The target is a DUF4279 domain-containing protein from Burkholderiaceae.

Target sequence: MGRLRKTMASIRIIGDDLHPDEITSLLRCTPTESQSKGDELVGKRDGRSRIAAFGRWSLKAPAQEPGNLDAQVAWLLTATTSDLDAWQSIAARYKVDLFCGLFMDQWNDGESISAASLLALGSRHIQLDLDIYGAAIGEPEGSSTISNVRL

Starting minibinder sequence: MRRSVSEEYEDLVRRVRELIERLGDYMTDIEEEALERILESGNLRLLRYAVELVERIQEEIERDFGLTEEEKELFEEIIEAGRRLYERIRRERR

In silico complex, binder last:
Amino acid sequence: MGRLRKTMASIRIIGDDLHPDEITSLLRCTPTESQSKGDELVGKRDGRSRIAAFGRWSLKAPAQEPGNLDAQVAWLLTATTSDLDAWQSIAARYKVDLFCGLFMDQWNDGESISAASLLALGSRHIQLDLDIYGAAIGEPEGSSTISNVRL
Amino acid sequence: MRRSVSEEYEDLVRRVRELIERLGDYMTDIEEEALERILESGNLRLLRYAVELVERIQEEIERDFGLTEEEKELFEEIIEAGRRLYERIRRERR
């Protein structure tokens, strides 16, 4: 079984009526990022103000290189409550997912998620969302590598 | 005098990094990582996919946070430059 070059994973909780402090209290965990719909958000990089179109609470696991989704699931579930009633109440009101970035190293690559991880995610009503990025293999006729552009 | 493909690609990389510096707070961490990987690879086969990803990021940020006209122009300039470079590379590889 091959390992992906890198995996990234975040729990996301999304909803228009979402109040981040309520989610923080229910999960007993401070998020990586959060917002309420209508919040004035000041970008850290650009300093500009924008209005959030939706509510969100998110917690990012440390990235894994090489990839290891089970380690990221374990980290996220250890960082948040094991109280399944709290998770049920959240999932009844909001969309809950594990947003995963899968970065392949080869044309054919794969990743495993253990039965224990799947059960833990499922019992918390956490949907698995995968965003998969292939290796540097594409259409032969339209592809090339420029040797002088690598930094 | 006309820039080389390599110089044109390096300029595009600088522009996309500037986009990330200005608007990265409104991208997902995964999208930002994906763009960085594509551009650091130097793999021109992925250039079309980088442009498509920038297009999708523009759509997402516009939907979720809004964009100023200046910011829309920045996206469009990058997308147009990327498309032109991709088409140039295809022509020159014939």
């Amino acid at each position: 079984m091959g390992r992906l070059r890198k995996t990234m994973a975040s729990i996301r909780i999304i909803g228009d009526d979402l109040h981040p402090d309520e989610i923080t209290s229910l999960l007993r965990c401070t998020p990586t990022e959060s917002q309420s719909k209508g919040d004035e958000l000041v970008g850290k990089r650009d300093g500009r103000s924008r209005i959030a179109a939706f509510g969100r609470w998110s917690l990012k696991a440390p990235a894994q290189e090489p990839g290891n989704l089970d380690a990221q699931v374990a980290w996220l579930l250890t960082a948040t409550t094991s109280d399944l009633d709290a998770w049920q109440s959240i999932a009844a009101r909001y969309k809950v997912d594990l947003f995963c970035g899968l970065f392949m190293d080869q044309w054919n690559d794969g990743e495993s998620i253990s039965a224990a991880s799947l059960l833990a995610l499922g019992s918390r009503h956490i949907q698995l969302d995968l965003d998969i990025y292939g290796a540097a293999i594409g259409e032969p006729e339209g592809s090339s590598t420029i040797s002088n552009v690598r930094l | 005098m006309r820039r080389s493909v390599s110089e044109e690609y390096e300029d595009l990389v600088r522009r996309v990094r500037e986009l990330i510096e200005r608007l990265g707070d409104y991208m997902t961490d995964i999208e930002e990582e994906a763009l960085e990987r594509i551009l650091e690879s130097g793999n021109l086969r992925l250039l079309r996919y980088a442009v498509e990803l920038v297009e999708r990021i523009q759509e997402e940020i516009e939907r979720d946070f809004g964009l100023t006209e200046e910011e829309k122009e920045l996206f469009e300039e990058i997308i147009e430059a990327g498309r032109r470079l991709y088409e140039r590379i295809r022509r020159e590889r014939r």

Every structure and binding outcome here is a computed prediction, with no experimental measurement behind it.

## Variant 1: R88K

Versus the working design, initially the starting sequence, R88K is predicted to bind equally well. Neither side chain at this position in binder helix 4 keeps a contact with the target, and the charge is unchanged. The substitution is not retained.

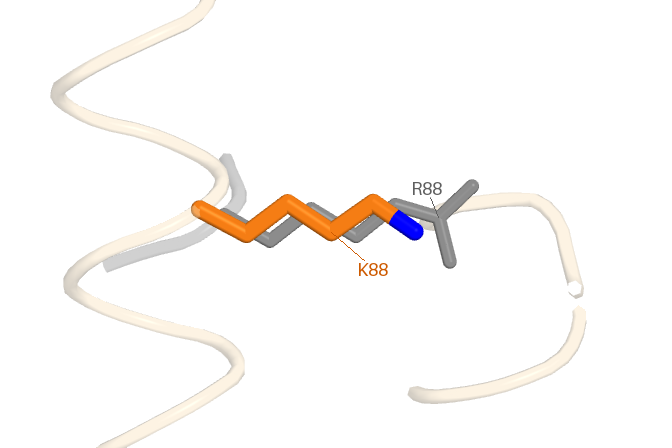
R88K, with no target residue near enough to draw; close-ups show old side chains in gray, new ones in orange and target residues in blue. Each close-up shows one of several predicted models, with close polar atoms joined by dashes; the text follows the consensus of the predictions, so the two can differ.

## Variant 2: R45Y

With R45Y included, the binder is expected to track the working design closely. In binder helix 3, arginine only grazes target E139, while tyrosine rests against E139, S143 and S144. The extra packing brings no evident benefit and is not carried forward.

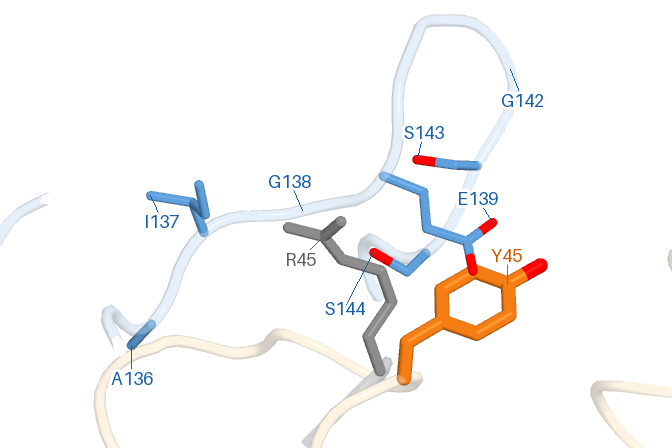
R45Y beside target E139, S143 and S144.

## Variant 3: A34L/R45L

The A34L/R45L variant looks, in the prediction, like a far worse binder than the working design. Binder A34, in helix 2, originally packs against target Y133, but the variant cannot be placed reliably, so its contacts are unknown. Since position 45 tolerates tyrosine, crowding by L34 is a reasonable suspicion, though neither substitution is tested alone.

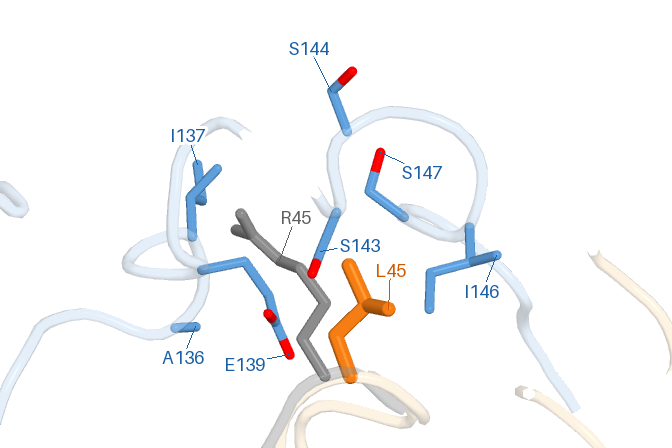
R45L near target E139, S143 and S144.

## Variant 4: E32P/G66N

For E32P/G66N, the computed effect on binding is strongly unfavorable. Proline in binder helix 2 removes the E32 salt bridge to target R45. In the loop after helix 3, the G66 backbone hydrogen bond to target R50 gives way to a glancing contact.

The binder shifts: its V13 and R17 reach target residues 149–151, while its D25 and T28 leave target G43 and F99. Proline may distort the helix and asparagine may alter the loop, but their effects cannot be separated.

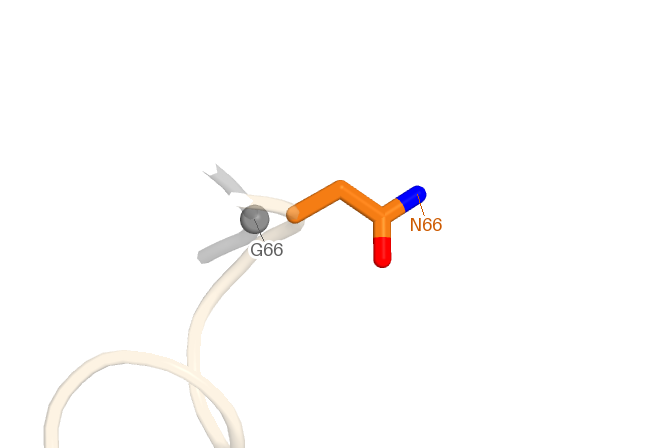
G66N, with no target residue within drawing range.

## Variant 5: L67E/R90E

Against the working design, L67E/R90E is probably an equally good binder, by prediction. Binder loop residue L67 only brushes target R50, and glutamate forms no lasting contact despite its complementary charge. Position 90, in helix 4, stays off the interface. Binder D25 stops packing against target R45 without apparent cost, and the working design stands.

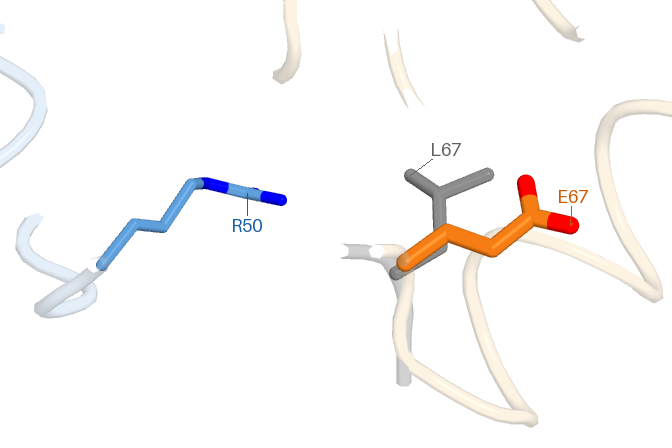
L67E near target R50.

## Variant 6: E33D/L67Q

With E33D/L67Q in place, the binder is predicted to fall far short of the working design. E33, in binder helix 2, lies across target K6, M8 and F103 and forms a salt bridge with K6. Aspartate keeps the bridge and the M8 contact but loses the other packing, and binder D25 no longer packs against target K44 and R45.

Q67, like leucine, merely skims target R50. Because position 67 tolerates glutamate, the shortened acid at 33 is the likelier cause, though it is not isolated.

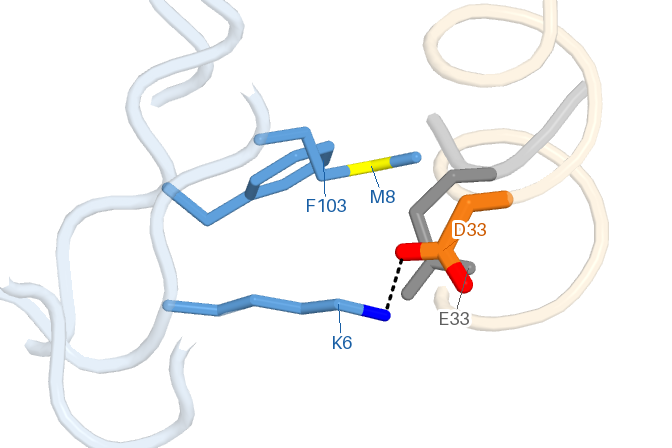
E33D beside target K6, M8 and F103.

## Variant 7: E32D/L53F

The modelled E32D/L53F variant looks like a worse binder than the working design. Binder D32 loses the salt bridge to target R45, presumably for lack of reach. In helix 3, F53 packs against target Y133 as leucine does, and binder S41 picks up target A136. The missing bridge or the extra aromatic bulk could each be responsible.

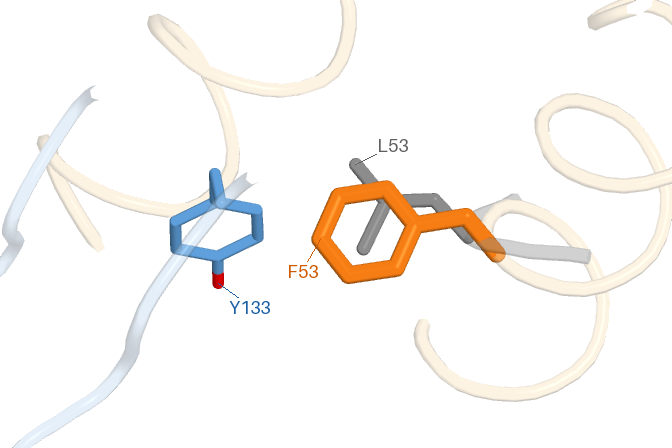
L53F against target Y133.

## Variant 8: R22I/Y86F

The predicted effect of R22I/Y86F on binding is neutral. In binder helix 1, isoleucine removes a positive charge close to target R48 and lightly touches target R45. In helix 4, phenylalanine gives up the tyrosine's faint contact with target G142. Relieving the like-charge pair shows no net benefit, and neither substitution is kept.

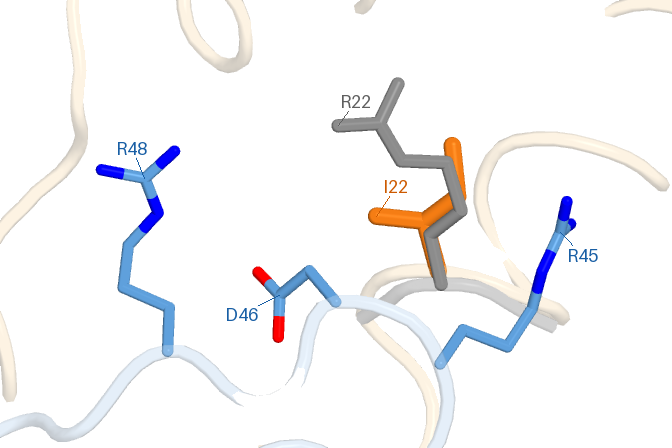
R22I near target R45, D46 and R48.

## Variant 9: I30V/D64E

Versus the working design, I30V/D64E is predicted to be the stronger binder. Position 30, in binder helix 2, sits on a largely hydrophobic patch of target M8, F99, G101, D131 and Y133. The smaller valine keeps these contacts and exchanges C100 for F103.

At the end of binder helix 3, E64 preserves the backbone hydrogen bond to target A53 and the packing on F54. It adds a hydrogen bond to target Q35 and a salt bridge to target R56, plausibly through its longer reach. Binder S41 also meets target A136. Neither substitution can be credited alone, and both enter the working design.

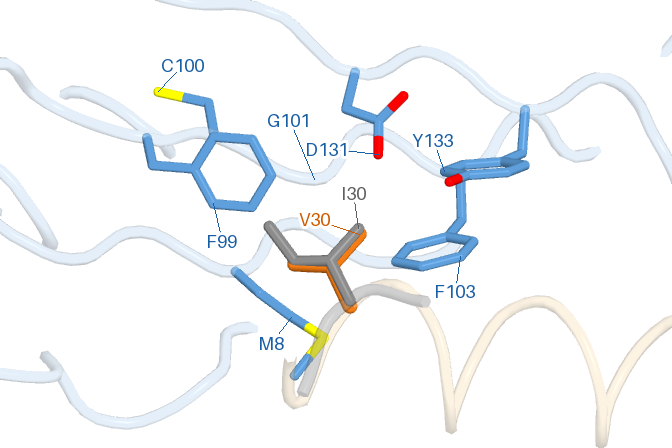
I30V among target M8, F99, C100, G101, F103, D131 and Y133.

## Variant 10: G66F

As long as G66F is included, the binder is expected to underperform the working design by a wide margin. The loop's backbone hydrogen bond to target R50 disappears, as it does with asparagine, and the ring makes only marginal contact. Binder F65 gains packing on target I51, while binder Y26 loses packing on D46. Glycine probably allows a backbone shape that both replacements disfavor.

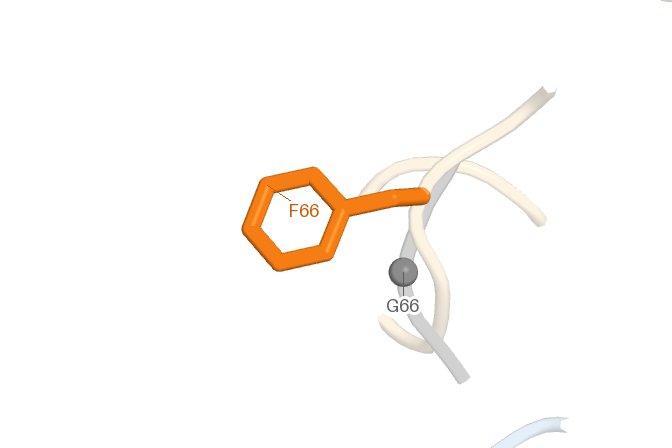
G66F, with no target residue close enough to show.

## Variant 11: S41T/L44P

In the model, S41T/L44P looks like neither a better nor a worse binder than the working design. T41, in binder helix 2, packs against target A136 just as serine does. P44, in helix 3, gives up the leucine's contact with target V149, suggesting that this contact matters little. The pair is set aside.

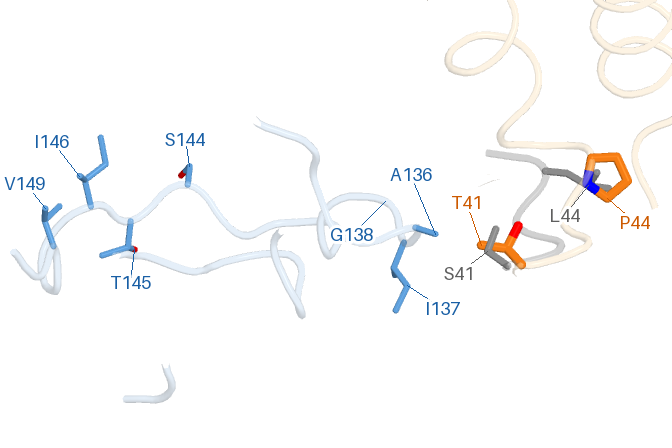
S41T/L44P near target A136 and V149.

## Variant 12: D25Y

For D25Y, the computed call on binding is strongly unfavorable. D25, in binder helix 1, packs along target G43, K44 and R45, hydrogen-bonds to the K44 and R45 backbone, and forms a salt bridge with R45. Tyrosine instead lies against target Q35 and L41, hydrogen-bonding to Q35.

Binder I20 and Y26 also lose their hydrogen bonds to target R45 and D46, respectively. A compact carboxylate seems to organize this loop contact in a way that a large neutral ring cannot.

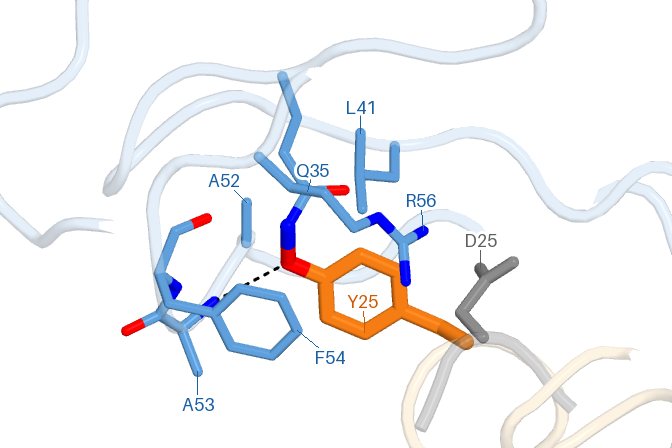
D25Y near target Q35 and L41, with the old binder overlaid on the new pose.

## Variant 13: I20A/Y26H

Compared with the working design, I20A/Y26H is predicted to be much the weaker binder. Both positions lie in binder helix 1, and A20 keeps the backbone hydrogen bond to target R45. Y26 packs against and hydrogen-bonds to target G43, D46 and R50, whereas histidine holds only R50.

Binder G66 also loses its bond to R50, and binder S41 leaves A136. The smaller ring probably covers too little of the site, although alanine may also loosen the helix's packing.

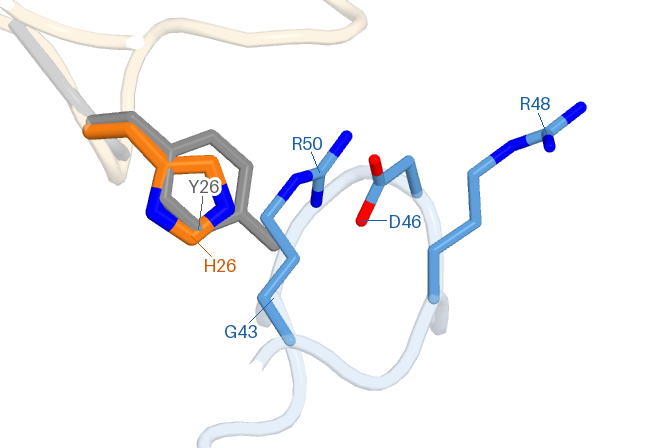
Y26H among target G43, D46, R48 and R50.

## Variant 14: R93L

Carrying R93L, the binder is expected to match the working design closely. At the end of binder helix 4, arginine grazes target V149 and R150, and leucine grazes V149 and L151. Binder S41 loses its A136 contact. These interactions appear peripheral, and R93 stays.

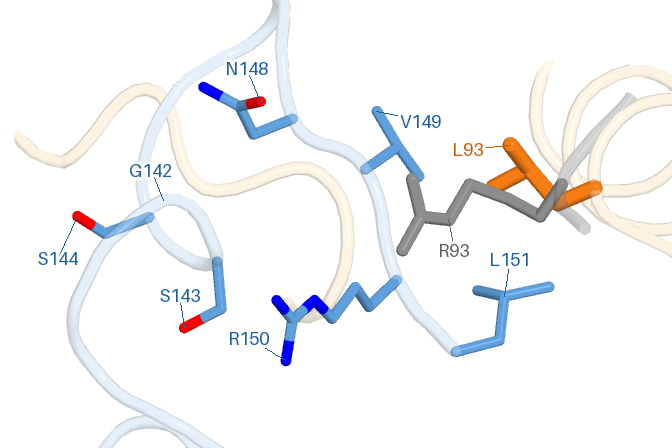
R93L near target V149, R150 and L151.

## Variant 15: Y26W

The Y26W variant looks like a better binder than the working design in the prediction. Tryptophan in binder helix 1 keeps the packing on target G43 and R50 and a hydrogen bond to D46, and extends onto L41 and V42. It gives up the hydrogen bonds to G43 and R50 and the packing on D46.

Broader coverage of the target strand seems to outweigh those losses, consistent with the poor showing of the histidine variant. W26 joins the working design.

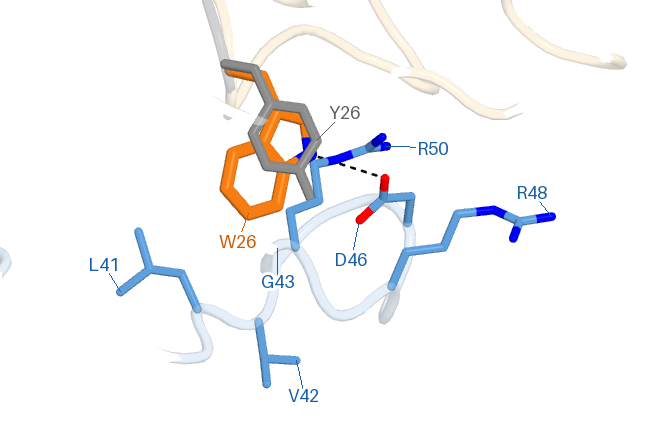
Y26W beside target L41, V42, G43, D46 and R50.

## Variant 16: R2P/R93L

The modelled effect of R2P/R93L on binding is neutral. Neither the binder's N-terminal loop position nor position 93 has a persistent target contact before or after. Binder R37 loses its hydrogen bond to the target M104 backbone with no evident penalty. Neither substitution is adopted.

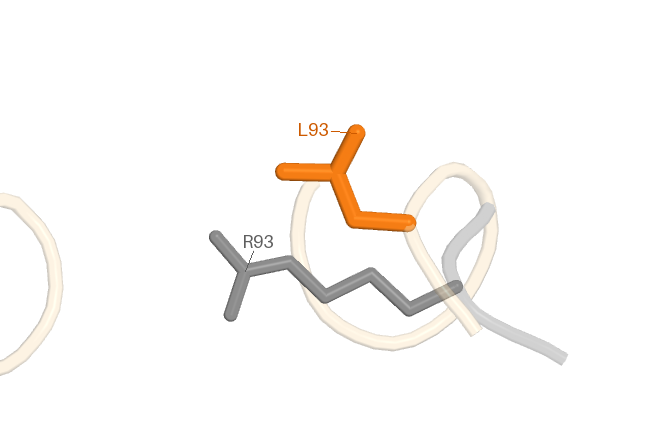
R93L, with no target residue near enough to appear.

## The final design and what the target wants

The best design overall carries Y26W/I30V/D64E. It has a confidently modelled interface and is predicted to bind far better than the starting design.

Final sequence: MRRSVSEEYEDLVRRVRELIERLGDWMTDVEEEALERILESGNLRLLRYAVELVERIQEEIEREFGLTEEEKELFEEIIEAGRRLYERIRRERR

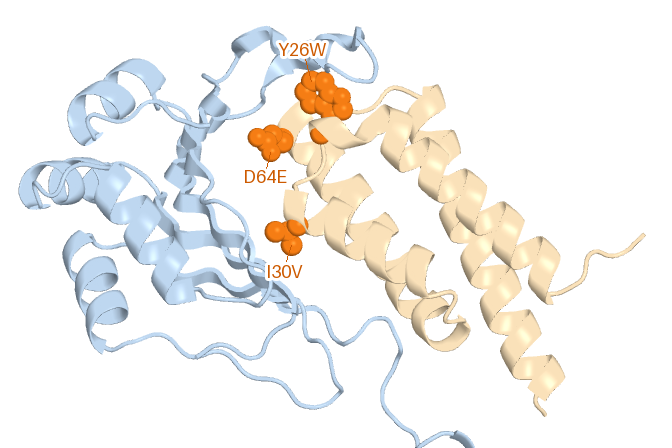
The final complex, with the target in pale blue, the binder in pale orange and side chains that differ from the start as orange spheres.

Around target residues 41–50, the predictions favor a short acid at binder 25, a large aromatic at 26 and glycine at 66, each supported by a single substitution. Binder F65 adds packing on L41 and R50, while E70 and E71 pair with target R48 and R50.

On the target patch around M8, F99, F103 and Y133, the favored design has a small branched hydrophobe at binder 30, alanine at 34 and leucine at 53. Glutamates at binder 32, 33 and 64 reach target R45, K6 and R56, respectively, and each does better than aspartate. All these preferences come from paired substitutions and are less certain.

The predictions argue against tyrosine at binder 25 and replacing G66, and more tentatively against a smaller ring at 26, shorter acids, proline at 32 and added bulk at 34 or 53. Binder positions 2, 22, 41, 44, 45, 67, 86, 88, 90 and 93 each tolerate a change but show no predicted gain.